# Designing a minibinder for a dinitrogenase cofactor biosynthesis protein

The target is a dinitrogenase iron-molybdenum cofactor biosynthesis domain-containing protein from Methanobacteriales.

Target sequence: MTIIGIPTLDKRGLLADISMHFGKTPYFTLIKYEDNEIKDIEVIEIFGKHSGGSKTPAEIIMNSKADILICGNLGSKAVSMLSDGEMEIFSGASGKVKDVLKEWKVGNLTVADENSCNENDC

Starting binder, the first template: QLHISKEELKILVDELEDFAEKAVEADDSKMLTKGAKYYANIAEKSGDALVAEIYHLLFKAYGVAFLEKSPEFKKAFDEFEAKKDKIVAAQ

Backbone model:
Amino acid sequence: MTIIGIPTLDKRGLLADISMHFGKTPYFTLIKYEDNEIKDIEVIEIFGKHSGGSKTPAEIIMNSKADILICGNLGSKAVSMLSDGEMEIFSGASGKVKDVLKEWKVGNLTVADENSCNENDC
Amino acid sequence: QLHISKEELKILVDELEDFAEKAVEADDSKMLTKGAKYYANIAEKSGDALVAEIYHLLFKAYGVAFLEKSPEFKKAFDEFEAKKDKIVAAQ
Repeated sequence: MTIIGIPTLDKRGLLADISMHFGKTPYFTLIKYEDNEIKDIEVIEIFGKHSGGSKTPAEIIMNSKADILICGNLGSKAVSMLSDGEMEIFSGASGKVKDVLKEWKVGNLTVADENSCNENDC
Repeated sequence: QLHISKEELKILVDELEDFAEKAVEADDSKMLTKGAKYYANIAEKSGDALVAEIYHLLFKAYGVAFLEKSPEFKKAFDEFEAKKDKIVAAQ
């Protein structure tokens, strides 16, 4: 089982729009993937009444058991922090969760690493 | 053991996805609830575990927000799960 985390602007599941701003994302949509098929979906609200208001999106996704993060843009500092957690990171995603999963499955997304961004990308 | 072809499965998935997308885009929990009941009955009559599993999953994947905000949808979804589990166990 592979758990994929995606920053999203809303809770619409497969129709949720990707958040292009990782650091201010209001939600993560988590997809449980097994045998090359979706098996479950969950939504984490970042700024809900029980968040405490102090946890960052990076802290939340690192504690979520996600194995993969798929995002639009991600700064090199965020890549470095998340890479220490053994999470695989893909960038260059846009559109809806449904479309992003399709692009990931066919290998059309770029693996992000510490050298793929400069300090002004995000 | 599979009871339908990959092509037949794609047609069923496309039909359900079109329905679910329309309900979610309209923020229409009543439409989604009726859909969950309707497609659960189709899956039950088919007796096909793969159809039941995929239909149930798609209602979760499109309707996740409605599980929190619509008791009616949650009830229909849980009833669908129970029917799916019976079909799977009978396989």

Every structure and binding outcome here is computed, and none is measured.

## Contacts with the target's Leu15, Lys98 and strand

Problem 1. Binder Tyr62, in helix 3, rests against target Leu14 and Leu15 and hydrogen-bonds to Lys98. Does mutating tyrosine 62 to tryptophan compromise binding?

Solution. Yes, predicted binding is severely compromised. The binder cannot be placed reliably, perhaps because tryptophan is bulkier and lacks tyrosine's hydroxyl.

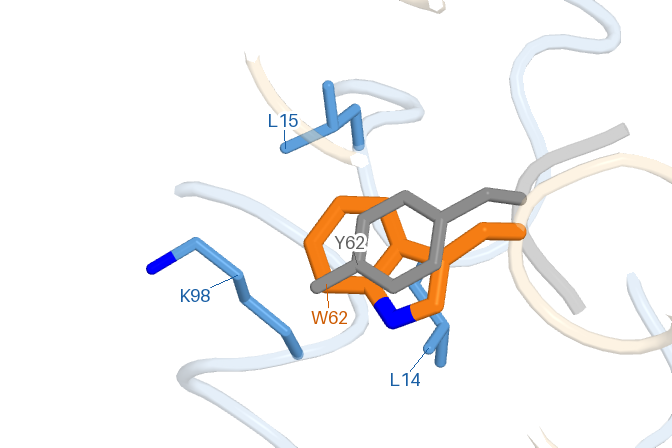
Tyrosine 62 to tryptophan near target Leu14, Leu15 and Lys98, with the old side chain gray, the new one orange and target residues blue. Throughout, dashed lines are the polar contacts of just the one model drawn; some don't hold up in repeat predictions, and the text doesn't count them.

Problem 2. Binder Leu50, in helix 3, has no lasting target contact. How does leucine 50 to lysine affect affinity?

Solution. Predicted affinity increases, and this design becomes the template. Lysine only grazes target Glu37, so the benefit may come from removing an unused hydrophobic side chain.

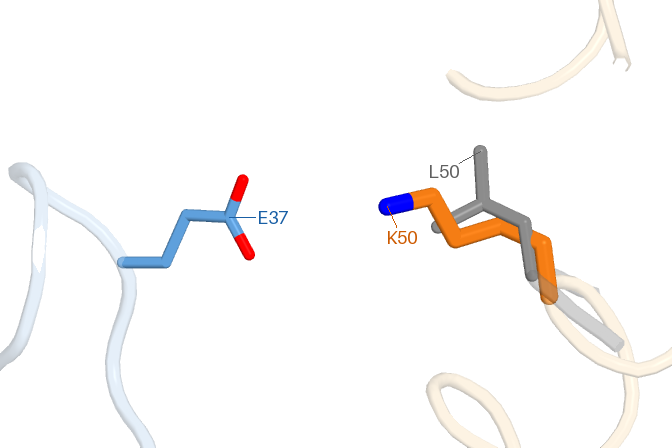
Leucine 50 to lysine, with target Glu37.

Problem 3. Binder Glu21, in helix 1, lies against target Leu15 and forms a salt bridge with Lys98. Does the glutamate 21 to lysine variant gain or lose affinity?

Solution. It loses much of its predicted affinity. The Leu15 contact survives, but the bridge is gone, and the reversed charge probably suits Lys98 poorly.

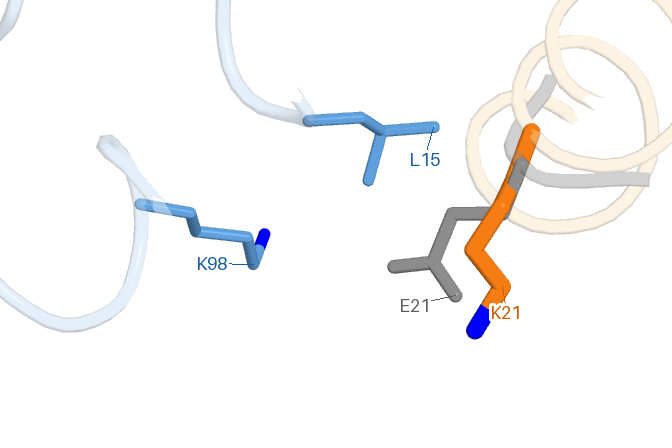
Glutamate 21 to lysine, with target Leu15 and Lys98.

Problem 4. Binder Leu57, in helix 3, sits against target strand residues Ile38 and Lys39. Does leucine 57 to valine compromise binding?

Solution. No, predicted binding is far stronger, making this the template. Valine keeps the same partners, and binder Lys50 now lies near the like-charged target Lys39. These contacts do not explain the gain, though a shorter side chain may seat the helix better.

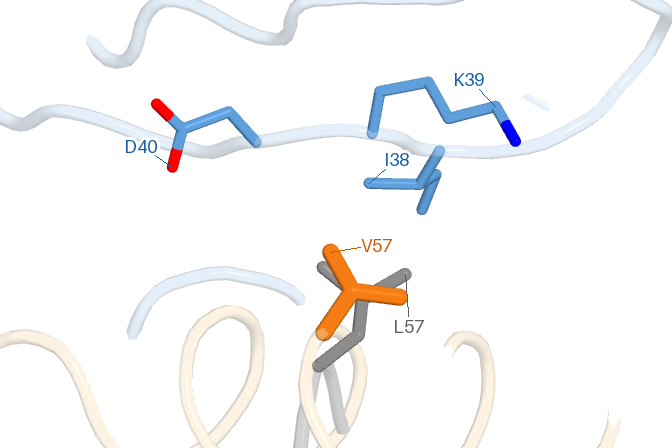
Leucine 57 to valine, with target Ile38, Lys39 and Asp40.

Problem 5. Binder Glu21 still meets target Leu15 and Lys98. What does glutamate 21 to phenylalanine do to affinity?

Solution. Predicted affinity decreases. The ring touches Leu15 but cannot pair with Lys98. Both replacements at this position lose the salt bridge, suggesting that the negative charge matters.

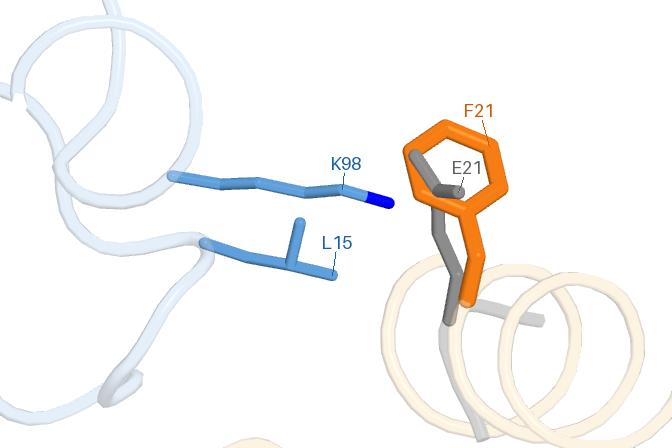
Glutamate 21 to phenylalanine, with target Leu15 and Lys98.

Problem 6. In the current template, binder Lys50 forms a salt bridge with target Glu37 and sits near Lys39. Does lysine 50 to alanine gain or lose affinity?

Solution. Neither; predicted affinity is conserved, and the template keeps lysine. Alanine makes no lasting contact, so the attraction and repulsion it removes may roughly cancel, or both may be weak.

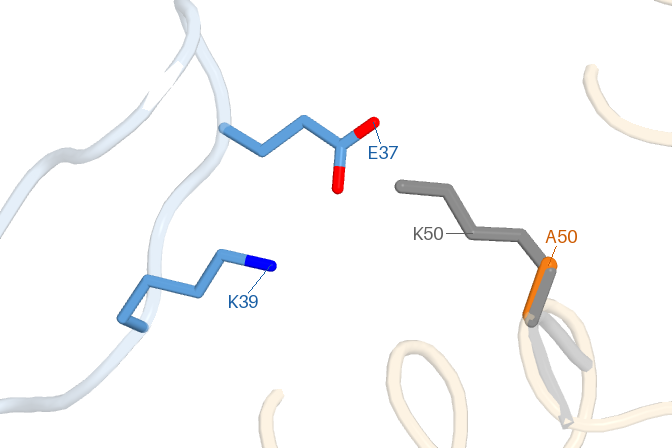
Lysine 50 to alanine, with target Glu37 and Lys39.

## Helix 3 along the target's strand and loop

Problem 7. Binder Lys60 pairs with target Asp40, binder Ala61 touches Leu14 and shares a backbone hydrogen bond with it, and binder Ala65 touches Lys11. Do lysine 60 to asparagine, alanine 61 to tryptophan and alanine 65 to tryptophan together compromise binding?

Solution. Yes, predicted binding suffers badly. Asn60 moves to target Glu37 and Ile38, Trp61 reaches as far as Tyr33 and Leu101, and Trp65 spans the loop and strand. The Asp40 bridge, the Leu14 backbone bond and binder Val57's contacts vanish. The added bulk may displace the helix, but no single mutation can be blamed.

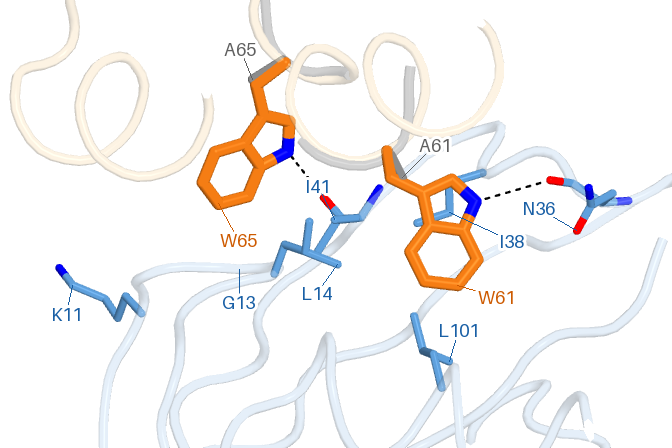
Alanine 61 and alanine 65 to tryptophan, with the old binder overlaid on the new pose near target Lys11, Gly13, Leu14, Asn36, Ile38, Ile41 and Leu101.

Problem 8. Binder Lys60 forms a salt bridge with target Asp40. How does lysine 60 to arginine affect affinity?

Solution. Predicted affinity decreases. Arginine keeps the bridge, leans on Asp40 and hydrogen-bonds to the target Ile41 backbone, so the contacts leave the loss unexplained.

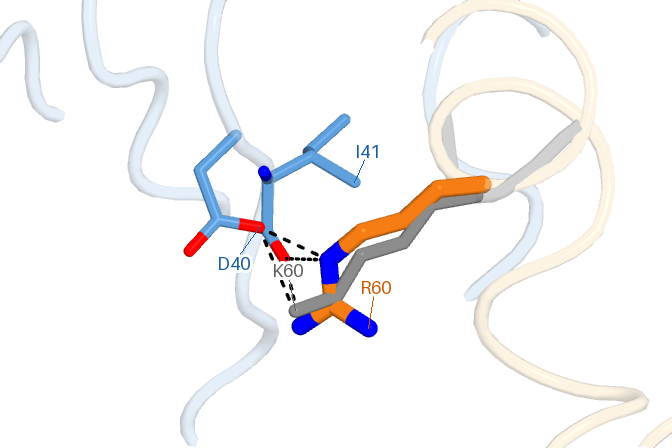
Lysine 60 to arginine, with target Asp40 and Ile41.

Problem 9. Binder Ile54 has no lasting target contact, binder Val64 meets target Ile41 and Val43, and binder Ala65 meets Lys11. Does combining isoleucine 54 to threonine, valine 64 to isoleucine and alanine 65 to aspartate gain or lose affinity?

Solution. It gains predicted affinity, and all three mutations enter the template. Thr54 still makes no lasting contact, Ile64 also reaches target Glu42, and Asp65 lies against Lys11. Wider strand coverage or an acid beside the basic loop could help, but their effects cannot be separated.

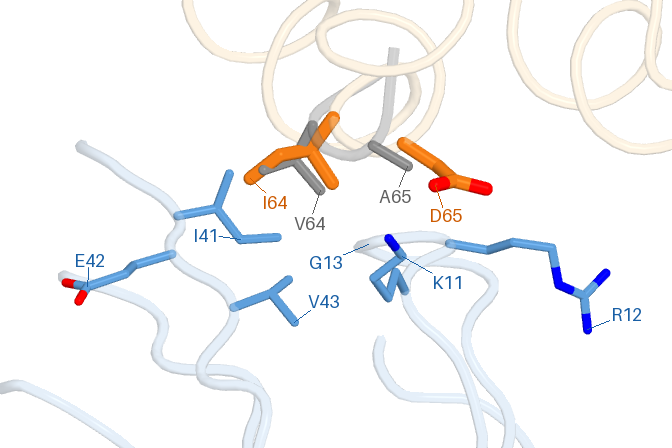
Valine 64 to isoleucine and alanine 65 to aspartate, with target Lys11 to Gly13 and Ile41 to Val43.

Problem 10. Binder Ile64 covers target Ile41, Glu42 and Val43. Does isoleucine 64 to tyrosine compromise binding?

Solution. No, predicted binding is intact, and the template stays. Tyrosine keeps those partners and hydrogen-bonds to the Val43 backbone. Binder Lys60 bonds to the target Ile41 backbone, and binder Asp65 reaches Arg12. The site seems to have room for a ring without rewarding it.

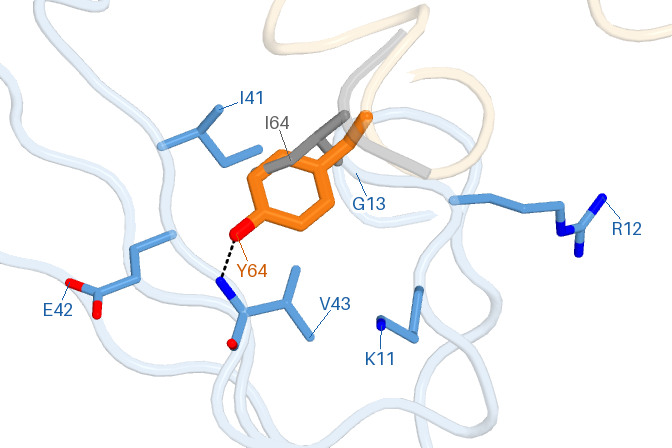
Isoleucine 64 to tyrosine, with target Lys11 to Gly13 and Ile41 to Val43.

Problem 11. Binder Tyr62 touches target Leu14 and Leu15 and bonds to Lys98. What does tyrosine 62 to glutamine do to affinity?

Solution. Predicted affinity falls sharply. Glutamine touches both leucines but misses Lys98, and binder Ile64 loses target Glu42. Taken with the tryptophan result, this suggests that the site needs tyrosine's particular combination of ring and hydroxyl.

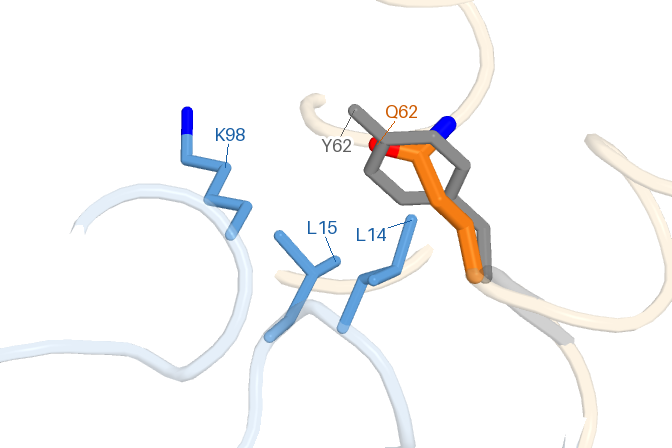
Tyrosine 62 to glutamine, with target Leu14, Leu15 and Lys98.

Problem 12. Binder Val57 touches target Ile38 and Lys39, binder Ile64 covers Ile41 to Val43, and binder Glu68 pairs with Lys11. Does combining valine 57 to tryptophan, isoleucine 64 to tyrosine and glutamate 68 to tyrosine gain or lose affinity?

Solution. It loses predicted affinity heavily. Trp57 trades target Lys39 for Leu14, and Tyr68 only brushes Lys11, although binder Asp65 gains a backbone bond there. Tyr64 behaves as it did alone, where it was harmless, so bulk at 57 or the lost bridge at 68 is the likelier cause.

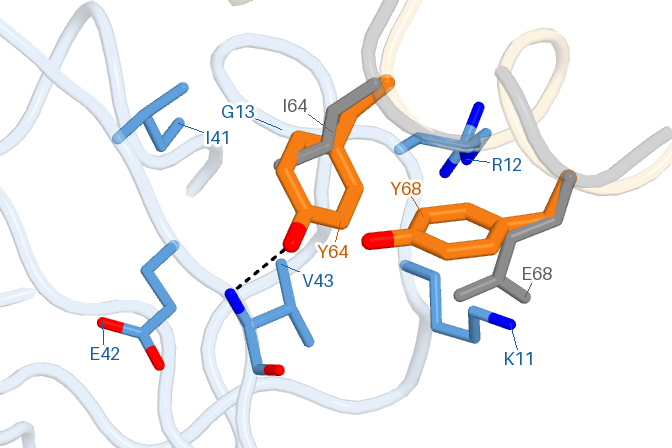
Isoleucine 64 and glutamate 68 to tyrosine, with target Lys11 to Gly13 and Ile41 to Val43.

## Helices 1 and 3 around the target's loop and strand

Problem 13. Binder Glu25, in helix 1, only grazes target Leu15. Does glutamate 25 to isoleucine compromise binding?

Solution. No, predicted binding is intact, and the template is unchanged. Isoleucine also just brushes Leu15, probably too lightly to bury much hydrophobic surface.

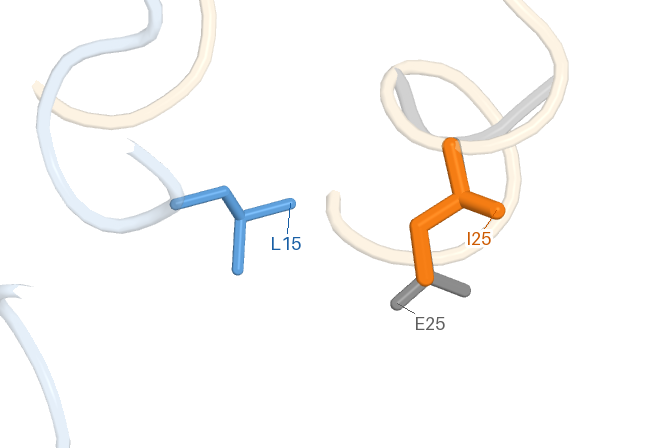
Glutamate 25 to isoleucine, with target Leu15.

Problem 14. Binder Ile64 lies across target Ile41 to Val43. How does isoleucine 64 to tryptophan affect affinity?

Solution. There is no discernible predicted effect, so isoleucine stays. Tryptophan adds target Lys11 to those partners, and binder Val57 picks up Asp40. Isoleucine apparently already supplies the useful coverage.

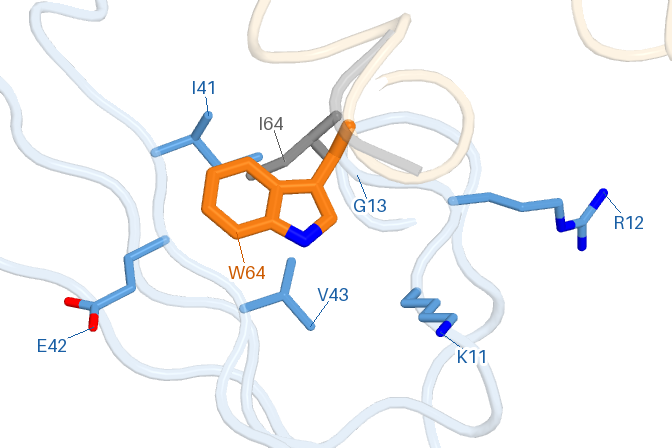
Isoleucine 64 to tryptophan, with target Lys11 to Gly13 and Ile41 to Val43.

Problem 15. Binder Lys60 pairs with target Asp40 and rests on Ile41. Does lysine 60 to isoleucine gain or lose affinity?

Solution. It loses predicted affinity. The short, uncharged side chain scarcely reaches either partner. Since arginine also fares worse, lysine's shape probably matters along with its charge.

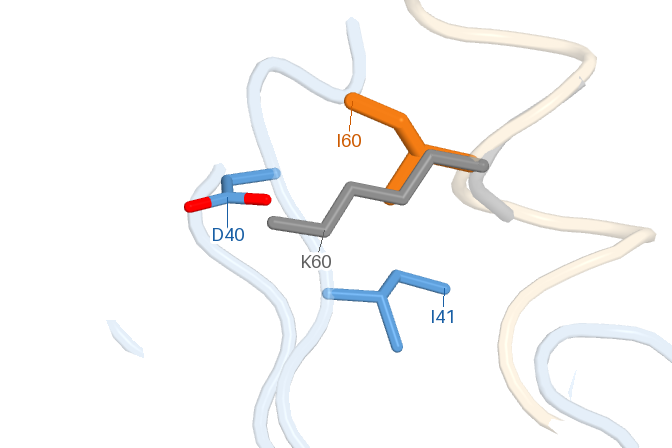
Lysine 60 to isoleucine, with target Asp40 and Ile41.

Problem 16. Binder Glu25 makes only glancing contact with target Leu15. Does glutamate 25 to aspartate compromise binding?

Solution. No, predicted binding holds steady, and the template stands. Aspartate skims target Arg12 and Leu15, while binder Asp65 forms a salt bridge with Lys11. Position 25 seems too peripheral to matter much.

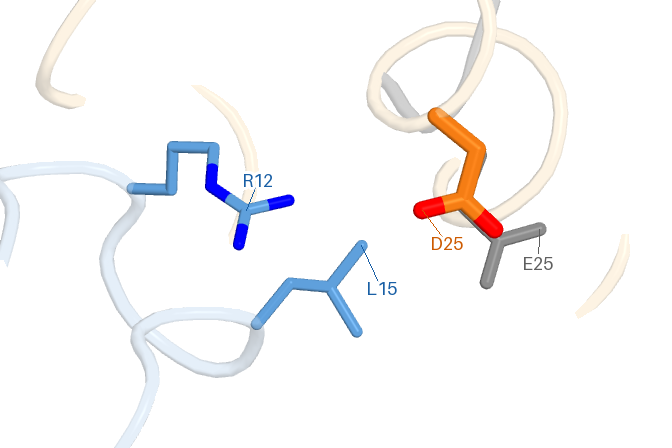
Glutamate 25 to aspartate, with target Arg12 and Leu15.

Problem 17. Binder Ala61 nestles against target Leu14 and Ile41, with a backbone hydrogen bond to Leu14. What does alanine 61 to isoleucine do to affinity?

Solution. Predicted affinity decreases. Isoleucine touches Leu14 and Ile38 but loses Ile41 and the backbone bond. Binder Val57, Lys60 and Tyr62 lose contact with target Ile38, Ile41 and Leu15, respectively, suggesting that the larger side chain wedges the helix away.

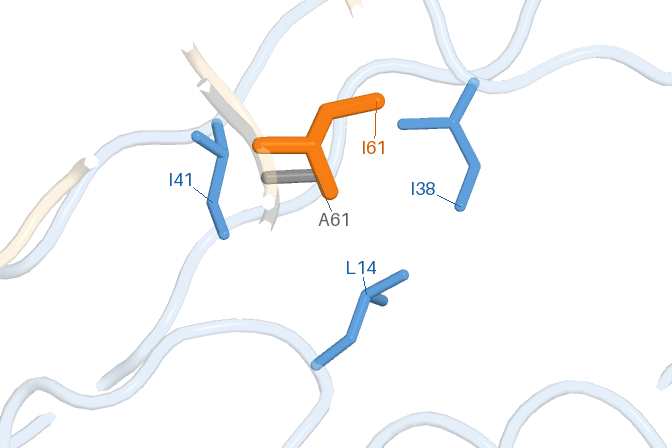
Alanine 61 to isoleucine, with target Leu14, Ile38 and Ile41.

Problem 18. Binder Val57 rests against target Ile38 and Lys39. Does valine 57 to lysine gain or lose affinity?

Solution. It loses a great deal of predicted affinity. Lysine pairs with target Glu37 and bonds to the Ile38 backbone, but sits near the positive Lys39, and binder Ala61 loses target Ile41. Added bridges from binder Glu17 to target Lys98 and from binder Asp65 to Lys11 do not compensate. A long, charged side chain probably disrupts a snug nonpolar fit.

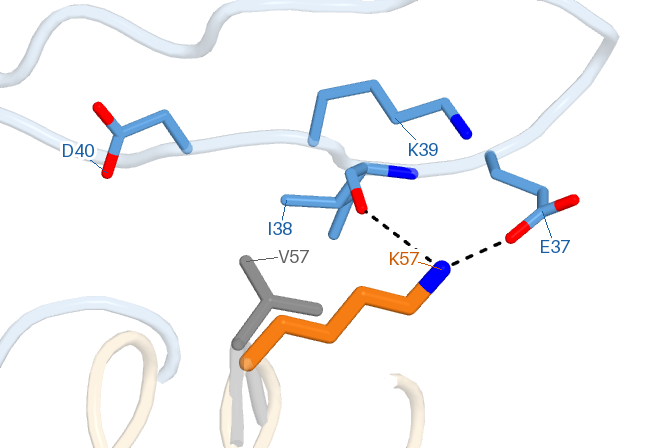
Valine 57 to lysine, with target Glu37, Ile38, Lys39 and Asp40.

## The whole interface

The best design overall comes from Problem 9 and is predicted to bind far better than the start. It carries leucine 50 to lysine, isoleucine 54 to threonine, leucine 57 to valine, valine 64 to isoleucine and alanine 65 to aspartate.

Final sequence: QLHISKEELKILVDELEDFAEKAVEADDSKMLTKGAKYYANIAEKSGDAKVAETYHVLFKAYGIDFLEKSPEFKKAFDEFEAKKDKIVAAQ

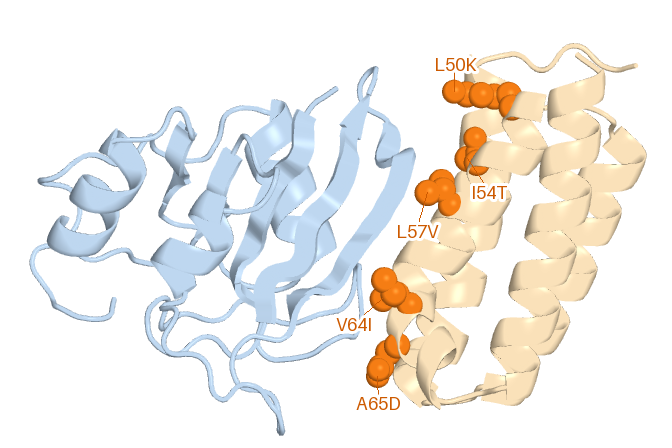
The final complex, with the target pale blue, the binder pale orange and side chains that differ from the start as orange spheres.

The predictions favor small side chains where helix 3 meets the target closely: valine at binder position 57, against Ile38 and Lys39, and alanine at 61, against Leu14 and Ile41. They favor binder Tyr62 over the target's Leu14 and Leu15, with Tyr62 and binder Glu21 both engaging Lys98, and binder Lys60 paired with target Asp40.

Binder position 64 accepts isoleucine or a large aromatic ring, while position 25 appears tolerant and position 50 takes lysine or alanine. Acids at binder positions 65 and 68 plausibly suit target Lys11, though neither is tested alone. The predictions argue against enlarging positions 57 or 61, replacing Tyr62 or Lys60, and removing the negative charge at 21.